The binder covers a largely nonpolar patch on a DsbE family thiol:disulfide interchange protein from Rhizobium. The patch joins the start of a helix to several neighboring loops, with charged side chains around its rim.

Target sequence: MAGRRHPAVDLAPLAGLQAPSLNDQRLDGHIAVVNIFASWCVPCRLEHPALMELAKDPRIKLVGINYKDAPEKAAAFLQENGNPLAAIGIDTTGRSSIDWGVYGVPETFVIDRTGRIVLRHVGPIDEKSLTMDILPVLEENIAAE

Starting minibinder, 63 residues: MTFREILRRPLSREELQELFDEVLEKYAEGSEEQAESFRYLRRYVNSEERLRKYIELMIKELE

Structure prediction before any mutation:
């Protein structure tokens, strides 16, 4: 997937939150970070502080795909921990996530302004991976036009 | 000896992988979807530090 355009996306919104749904327009033209997560996913809790920190940066668009989850449980998870996601699409069957090559959670993708995937991170983001892997790629792509 | 006591010991990379598999087998009794996700993540783990963290998370859920 790295170096290729992101898969086409048109996903229903997560009910119970006011976040908009996820589609191609949320991604294209932006430096975007796509996080694939589930409320039942214990490692997803480890990365939540990193996602909350990333959400503070107005130069990036942090969005989520809710993977094989019950919508009410996903909404509760985000309400309890804070919602860092500017848009959320539901993937109840996991079928859309297969287009991204995802068969487990969490995974995070960085997408450049032309819609190309420039980073795929498998597993939770922690302080080390945020600083050493994620942020350098974001800064490089923010600086590039 | 409990899984937590074993995890605290100095273990070789191979011993950590064996511990992961043992803990995962027990963990899978409680949640098939989470266990499949951990099995998937194991294939991509590239550090002993992260492998220990995944084992610790599963142990915590078993306790």
């Amino acid at each position: 997937m790295a170096g290729r355009r992101h898969p086409a996306v048109d996903l229903a919104p997560l009910a119970g939150l006011q976040a908009p749904s996820l589609n191609d327009q949320r991604l294209d033209g932006h430096i975007a970070v796509v996080n694939i997560f589930a409320s039942w996913c214990v490692p997803c809790r480890l990365e939540h502080p990193a996602l909350m920190e990333l959400a503070k940066d107005p130069r990036i668009k942090l969005v989520g795909i809710n993977y094989k989850d019950a919508p009410e449980k996903a909404a509760a998870f985000l309400q309890e921990n804070g919602n860092p996601l500017a848009a959320i699409g539901i993937d109840t069957t996991g079928r859309s996530s297969i287009d991204w090559g995802v068969y487990g959670v969490p995974e995070t993708f960085v997408i450049d302004r032309t819609g190309r995937i420039v980073l795929r991170h498998v597993g939770p983001i922690d302080e080390k991976s945020l600083t050493m892997d994620i942020l350098p790629v974001l800064e490089e792509n923010i600086a590039a036009e | 000896m409990t899984f937590r006591e074993i995890l605290r010991r100095p273990l070789s990379r191979e011993e950590l992988q064996e511990l992961f598999d043992e803990v995962l087998e027990k963990y899978a009794e409680g949640s098939e979807e989470q266990a499949e996700s951990f099995r998937y993540l194991r294939r991509y783990v590239n550090s002993e530090e992260r492998l220990r963290k995944y084992i610790e998370l599963m142990i915590k859920e078993l306790e």

The binder's helix 3 lies against target Trp40, Pro43 and the loop around Val105, while helix 4 meets target Val42, Leu46, Pro124 and Asp126. All complexes here are modeled, and all outcomes are predictions rather than measurements. Each variant mutates the incumbent, the best binder so far.

## Variant 1: Ser37 and Tyr40

What does Ser37→Lys/Tyr40→Leu do to target engagement?

Prediction: Probably much weaker engagement.

In the incumbent, helix 3 residue Ser37 rests against target Trp40 and hydrogen-bonds to the Val105 backbone. Binder Tyr40 lies on target Tyr103 and Gly104 and hydrogen-bonds to Glu107 and Arg120. The variant cannot be placed reliably, and neither mutation can be blamed separately.

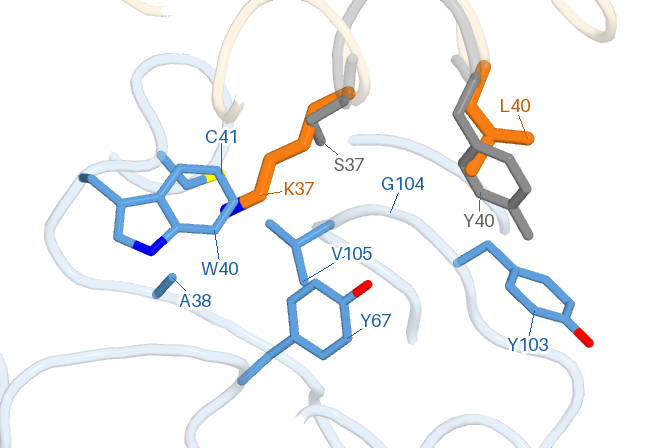
Ser37→Lys/Tyr40→Leu is overlaid on the incumbent's pose, with old side chains gray, new ones orange, and target residues, including Trp40, Tyr103 and Val105, blue. Only one of the repeated predictions is pictured each time, with dashes for its possible hydrogen bonds; some don't hold up in repeat predictions, and the text doesn't count them.

## Variant 2: Leu41

Can Leu41→Trp be regarded as beneficial?

Prediction: No, it is detrimental.

Leu41, on helix 3, nestles against target Pro43, Val105 and Pro106. With tryptophan, no dependable binding arrangement emerges, perhaps because the indole is too bulky for that space.

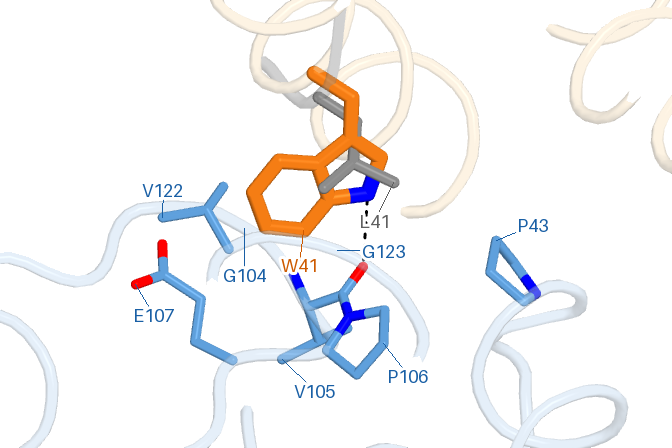
Leu41→Trp is shown with target Pro43, Val105 and Pro106.

## Variant 3: Gln34

How does Gln34→Ser compare with the incumbent?

Prediction: It probably outperforms the incumbent, and is carried forward.

On helix 3, glutamine both touches target Trp40 and hydrogen-bonds to its backbone. Serine keeps only the hydrogen bond. A shorter side chain may make that bond while giving up less freedom of movement.

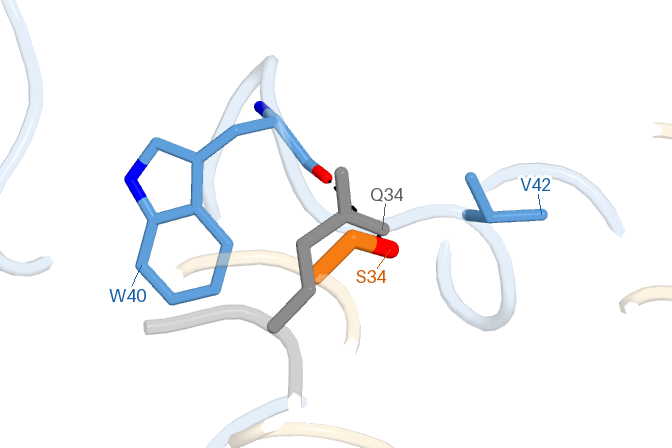
Gln34→Ser appears beside target Trp40 and Val42.

## Variant 4: Glu33

Does Glu33→Asp compromise binding?

Prediction: No, it roughly matches the incumbent, which keeps Glu33.

Both acidic side chains lean on target Trp40 from helix 3, so the extra methylene of glutamate seems to matter little.

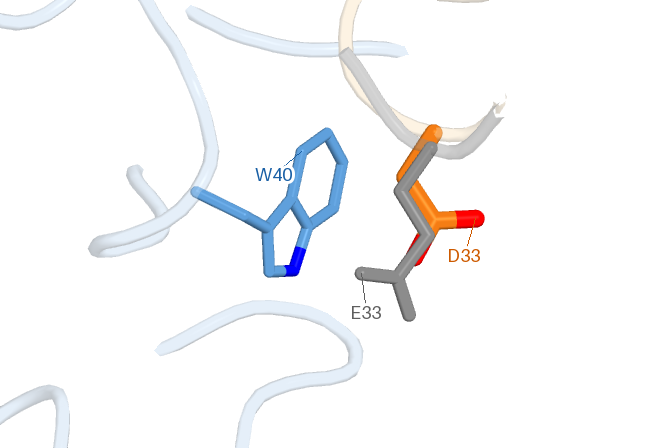
Glu33→Asp is shown with target Trp40.

## Variant 5: Ser34 and Tyr40

What follows for engagement from Ser34→Thr/Tyr40→Gln?

Prediction: Probably a large loss.

Binder Ser34 hydrogen-bonds to the target's Trp40 backbone, and binder Tyr40 contacts target Tyr103, Gly104 and Glu107. The variant has no trustworthy placement. Losing the broad aromatic ring is a plausible cause, though threonine's added methyl could contribute.

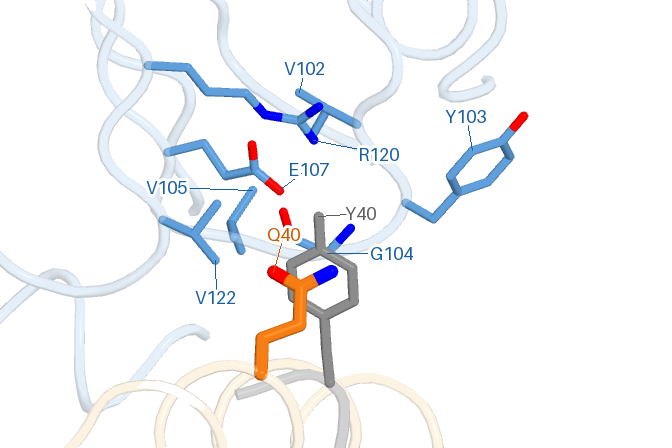
Tyr40→Gln appears with target Tyr103, Gly104 and Glu107.

## Variant 6: Phe38

Is Phe38→Val good for engagement?

Prediction: No, it is strongly detrimental.

Phe38 extends from helix 3 over target Val42 and Pro43. With valine, the binder's position becomes uncertain; this side chain may be too short to cover that nonpolar spot.

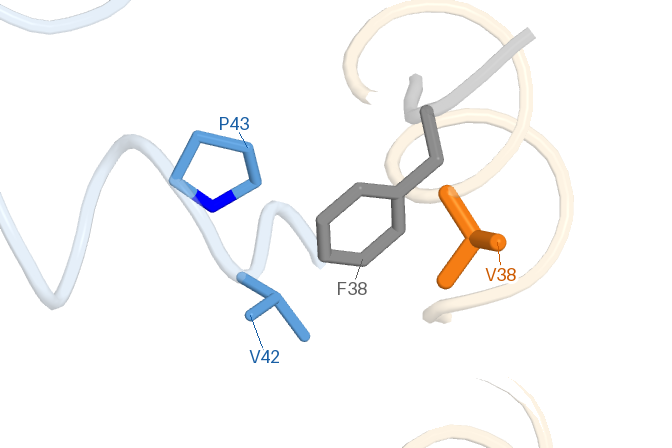
Phe38→Val is shown beside target Val42 and Pro43.

## Variant 7: Lys53

How does Lys53→Met fare against the incumbent?

Prediction: It probably does better, and Met53 joins Ser34 in the incumbent.

Either side chain reaches from helix 4 to target Leu46, but uncharged methionine is plausibly the better partner for a leucine. The gain comes despite a lost salt bridge between binder Glu61 and target Arg45.

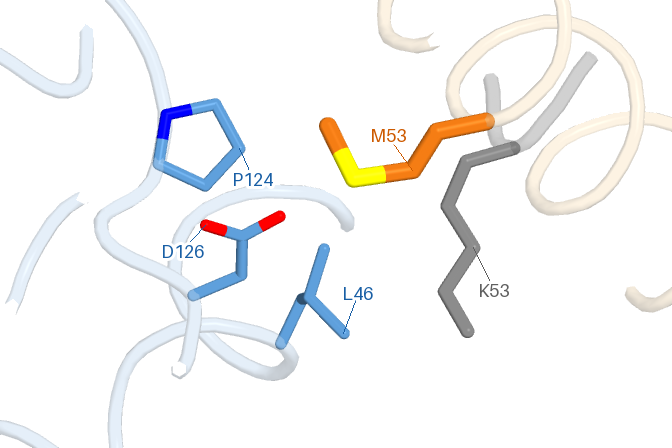
Lys53→Met appears with target Leu46, Pro124 and Asp126.

## Variant 8: Met53

Does Met53→Phe weaken binding?

Prediction: Yes, it does, so methionine stays.

Phenylalanine still touches target Leu46, so the contacts do not explain the loss. A flexible chain may simply fit better than a rigid ring.

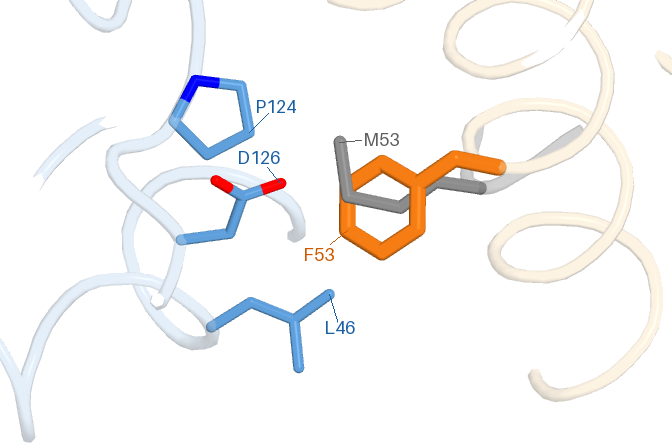
Met53→Phe is shown with target Leu46, Pro124 and Asp126.

## Variant 9: Arg50

What should we expect from Arg50→Phe?

Prediction: Probably far weaker engagement.

Arg50, on helix 4, hydrogen-bonds to the target's Pro124 backbone and forms a salt bridge with Asp126. Phenylalanine can do neither and only grazes the aspartate. Binder Glu49 also now sits near target Asp126, where the like charges may repel.

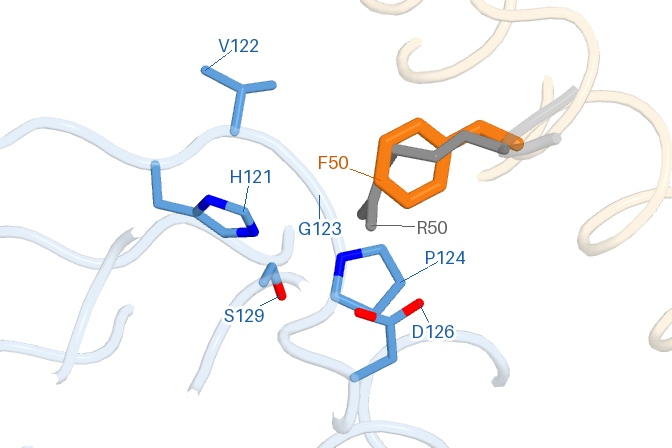
Arg50→Phe appears beside target Pro124 and Asp126.

## Variant 10: Phe38 and Arg50

Can Phe38→His/Arg50→Gln be counted as a benefit?

Prediction: No, it is highly detrimental.

The modeled complex is too uncertain to reveal new contacts. Histidine is more polar than the ring that covers target Val42 and Pro43, and glutamine lacks the charge that pairs with target Asp126. Either or both could be responsible.

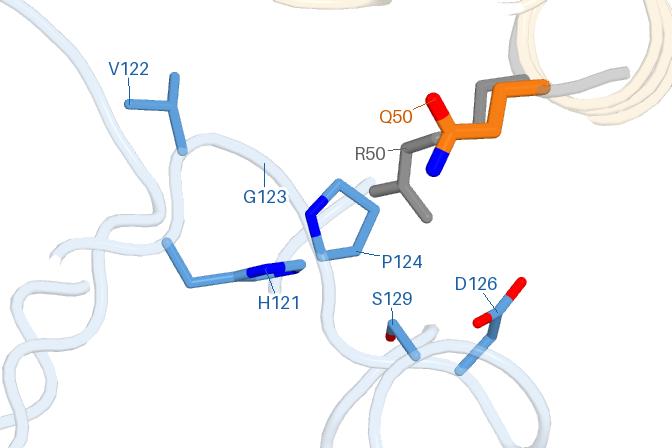
Arg50→Gln is overlaid on the incumbent's pose near target Pro124 and Asp126.

## Variant 11: Arg50

How does Arg50→Tyr measure up to the incumbent?

Prediction: It probably falls far short.

Tyrosine touches target Asp126 and hydrogen-bonds to it, but the salt bridge and the bond to the target's Pro124 backbone are gone. Binder Glu49 again approaches the aspartate. A neutral hydrogen bond apparently cannot replace arginine's charged, forked tip.

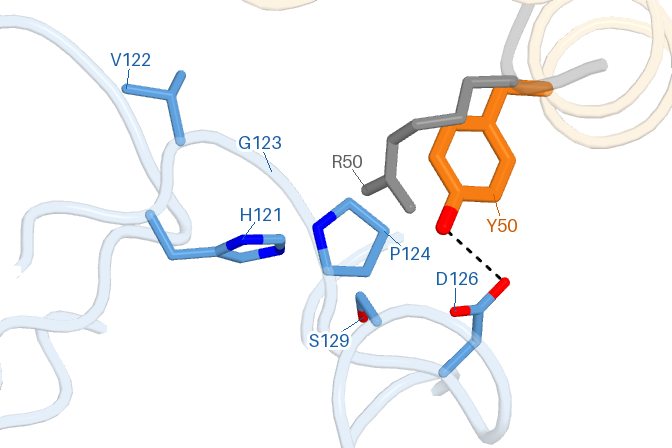
Arg50→Tyr is shown with target Pro124 and Asp126.

## Variant 12: Glu61

Does Glu61→His impair binding?

Prediction: No, it comes out about level, and the incumbent stands.

Both residues contact target Val42 from near the end of helix 4. That contact seems not to require a negative charge.

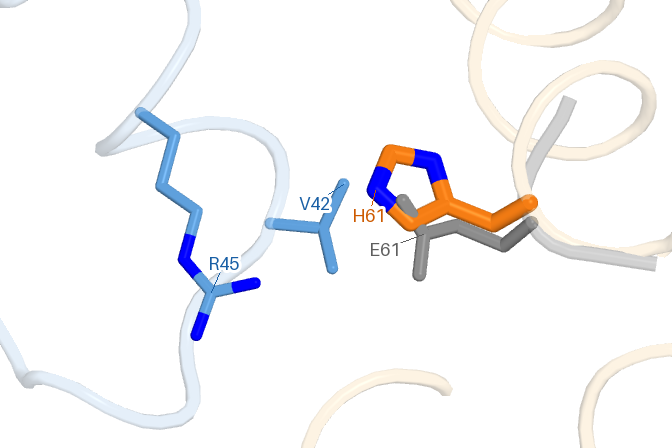
Glu61→His appears with target Val42 and Arg45.

## Variant 13: Tyr27 and Phe38

What is the consequence of Tyr27→Phe/Phe38→Ile?

Prediction: Probably much stronger engagement, and both mutations enter the incumbent.

On helix 2, Tyr27 only brushes target Val42, whereas Phe27 settles against it. Binder Ile38 keeps the contact with target Pro43 but gives up Val42. The two nonpolar residues may be sharing the old ring's job, though neither can be credited alone.

Nearby, binder Ser37 gains contact with target Trp40, binder Tyr40 trades target Glu107 for a hydrogen bond to the Gly101 backbone, and binder Leu41 shifts from target Pro43 to Val105.

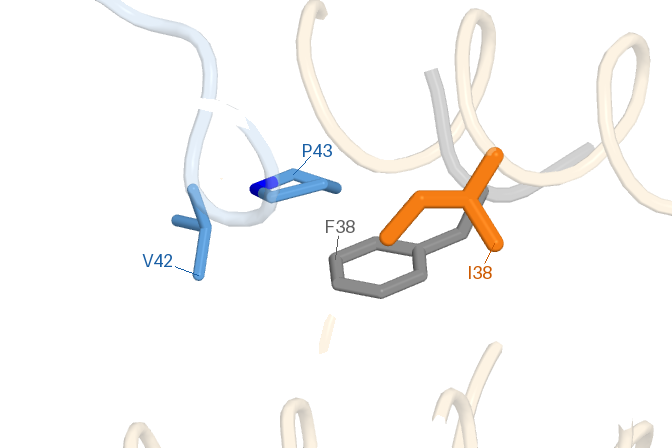
Phe38→Ile is shown beside target Val42 and Pro43.

## Variant 14: Tyr54

Is Tyr54→Ile beneficial?

Prediction: No, it is very damaging.

Tyr54, on helix 4, lies against target Pro124, while isoleucine makes no lasting target contact. Aromatic rings pair well with proline, and isoleucine probably lacks the reach. Among other shifts, binder Glu49 loses its salt bridge to target Lys128, and binder Tyr40 returns from target Gly101 to Glu107.

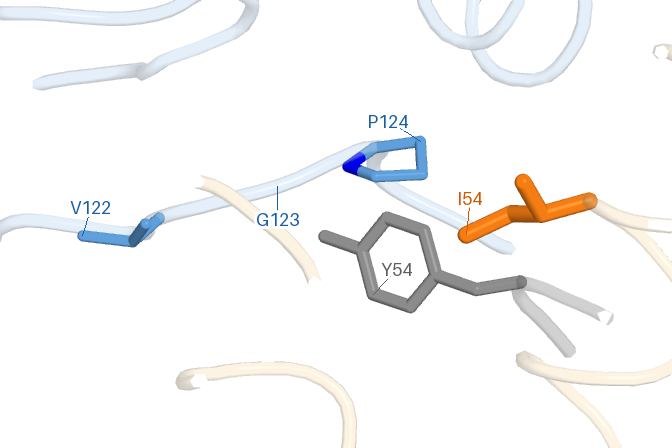
Tyr54→Ile appears with target Val122, Gly123 and Pro124.

## Variant 15: Leu41

Where does Leu41→Ala stand relative to the incumbent?

Prediction: Probably far below it.

Binder Leu41 now contacts target Val105 and Gly123. Alanine yields no convincing complex, presumably because a lone methyl leaves a gap in the middle of the interface.

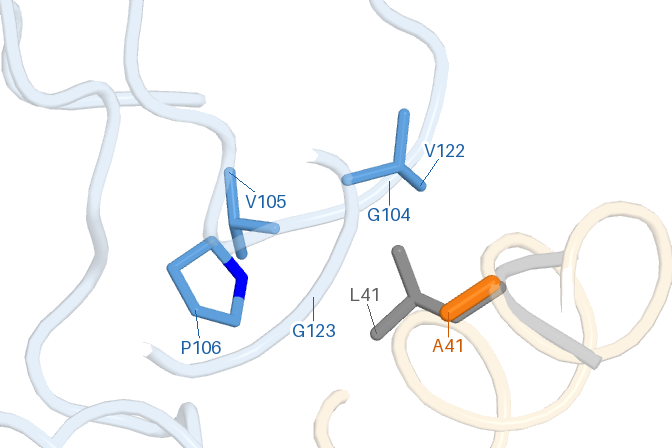
Leu41→Ala is overlaid on the incumbent's pose near target Val105, Pro106 and Gly123.

## Variant 16: Ser37 and Tyr40

Does Ser37→Lys/Tyr40→Trp compromise binding?

Prediction: Yes, severely.

Binder Ser37 sits against target Trp40 and the Val105 backbone, while binder Tyr40 meets target Gly101, Tyr103 and Gly104. Even with an aromatic ring retained, the variant finds no reliable position. Crowding by lysine could explain both this result and variant 1, but that mutation is never tested alone.

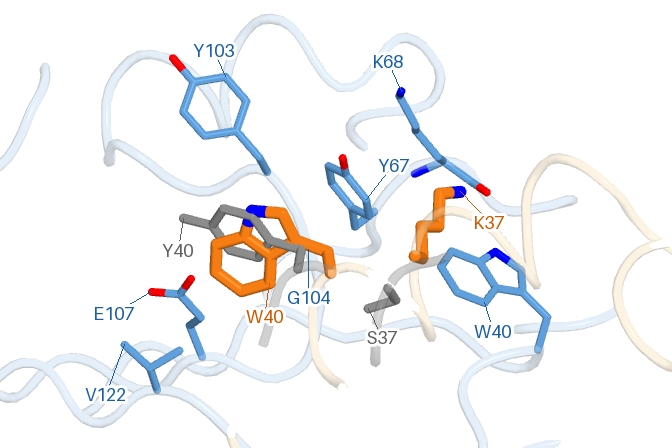
Ser37→Lys/Tyr40→Trp is shown with target Trp40, Tyr103 and Gly104.

## What the target wants

The best design overall carries Tyr27→Phe/Gln34→Ser/Phe38→Ile/Lys53→Met and is predicted to bind far better than the start.

Final sequence: MTFREILRRPLSREELQELFDEVLEKFAEGSEESAESIRYLRRYVNSEERLRMYIELMIKELE

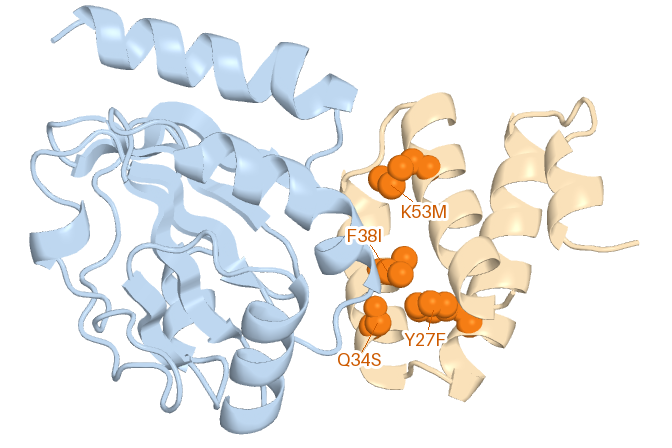
The final complex shows the target in pale blue and the binder in pale orange, with side chains that differ from the start as orange spheres.

The predictions favor nonpolar binder side chains of well-matched size: leucine at 41 against target Val105 and Gly123, Phe27 together with Ile38 over target Val42 and Pro43, flexible methionine at 53 on target Leu46, and tyrosine at 54 on target Pro124.

They also favor arginine at binder position 50, pairing with target Asp126 and the nearby backbone, and small serine at 34 beside target Trp40 and Val42. Binder Ser37 and Tyr40, which both hydrogen-bond to the target's backbone, look worth keeping, although the evidence comes only from paired mutations. Binder positions 33 and 61 tolerate the replacements tried.

In the binder, the predictions argue against a tiny or very bulky residue at 41, valine alone at 38, phenylalanine at 53, isoleucine at 54, and neutral aromatic replacements for Arg50.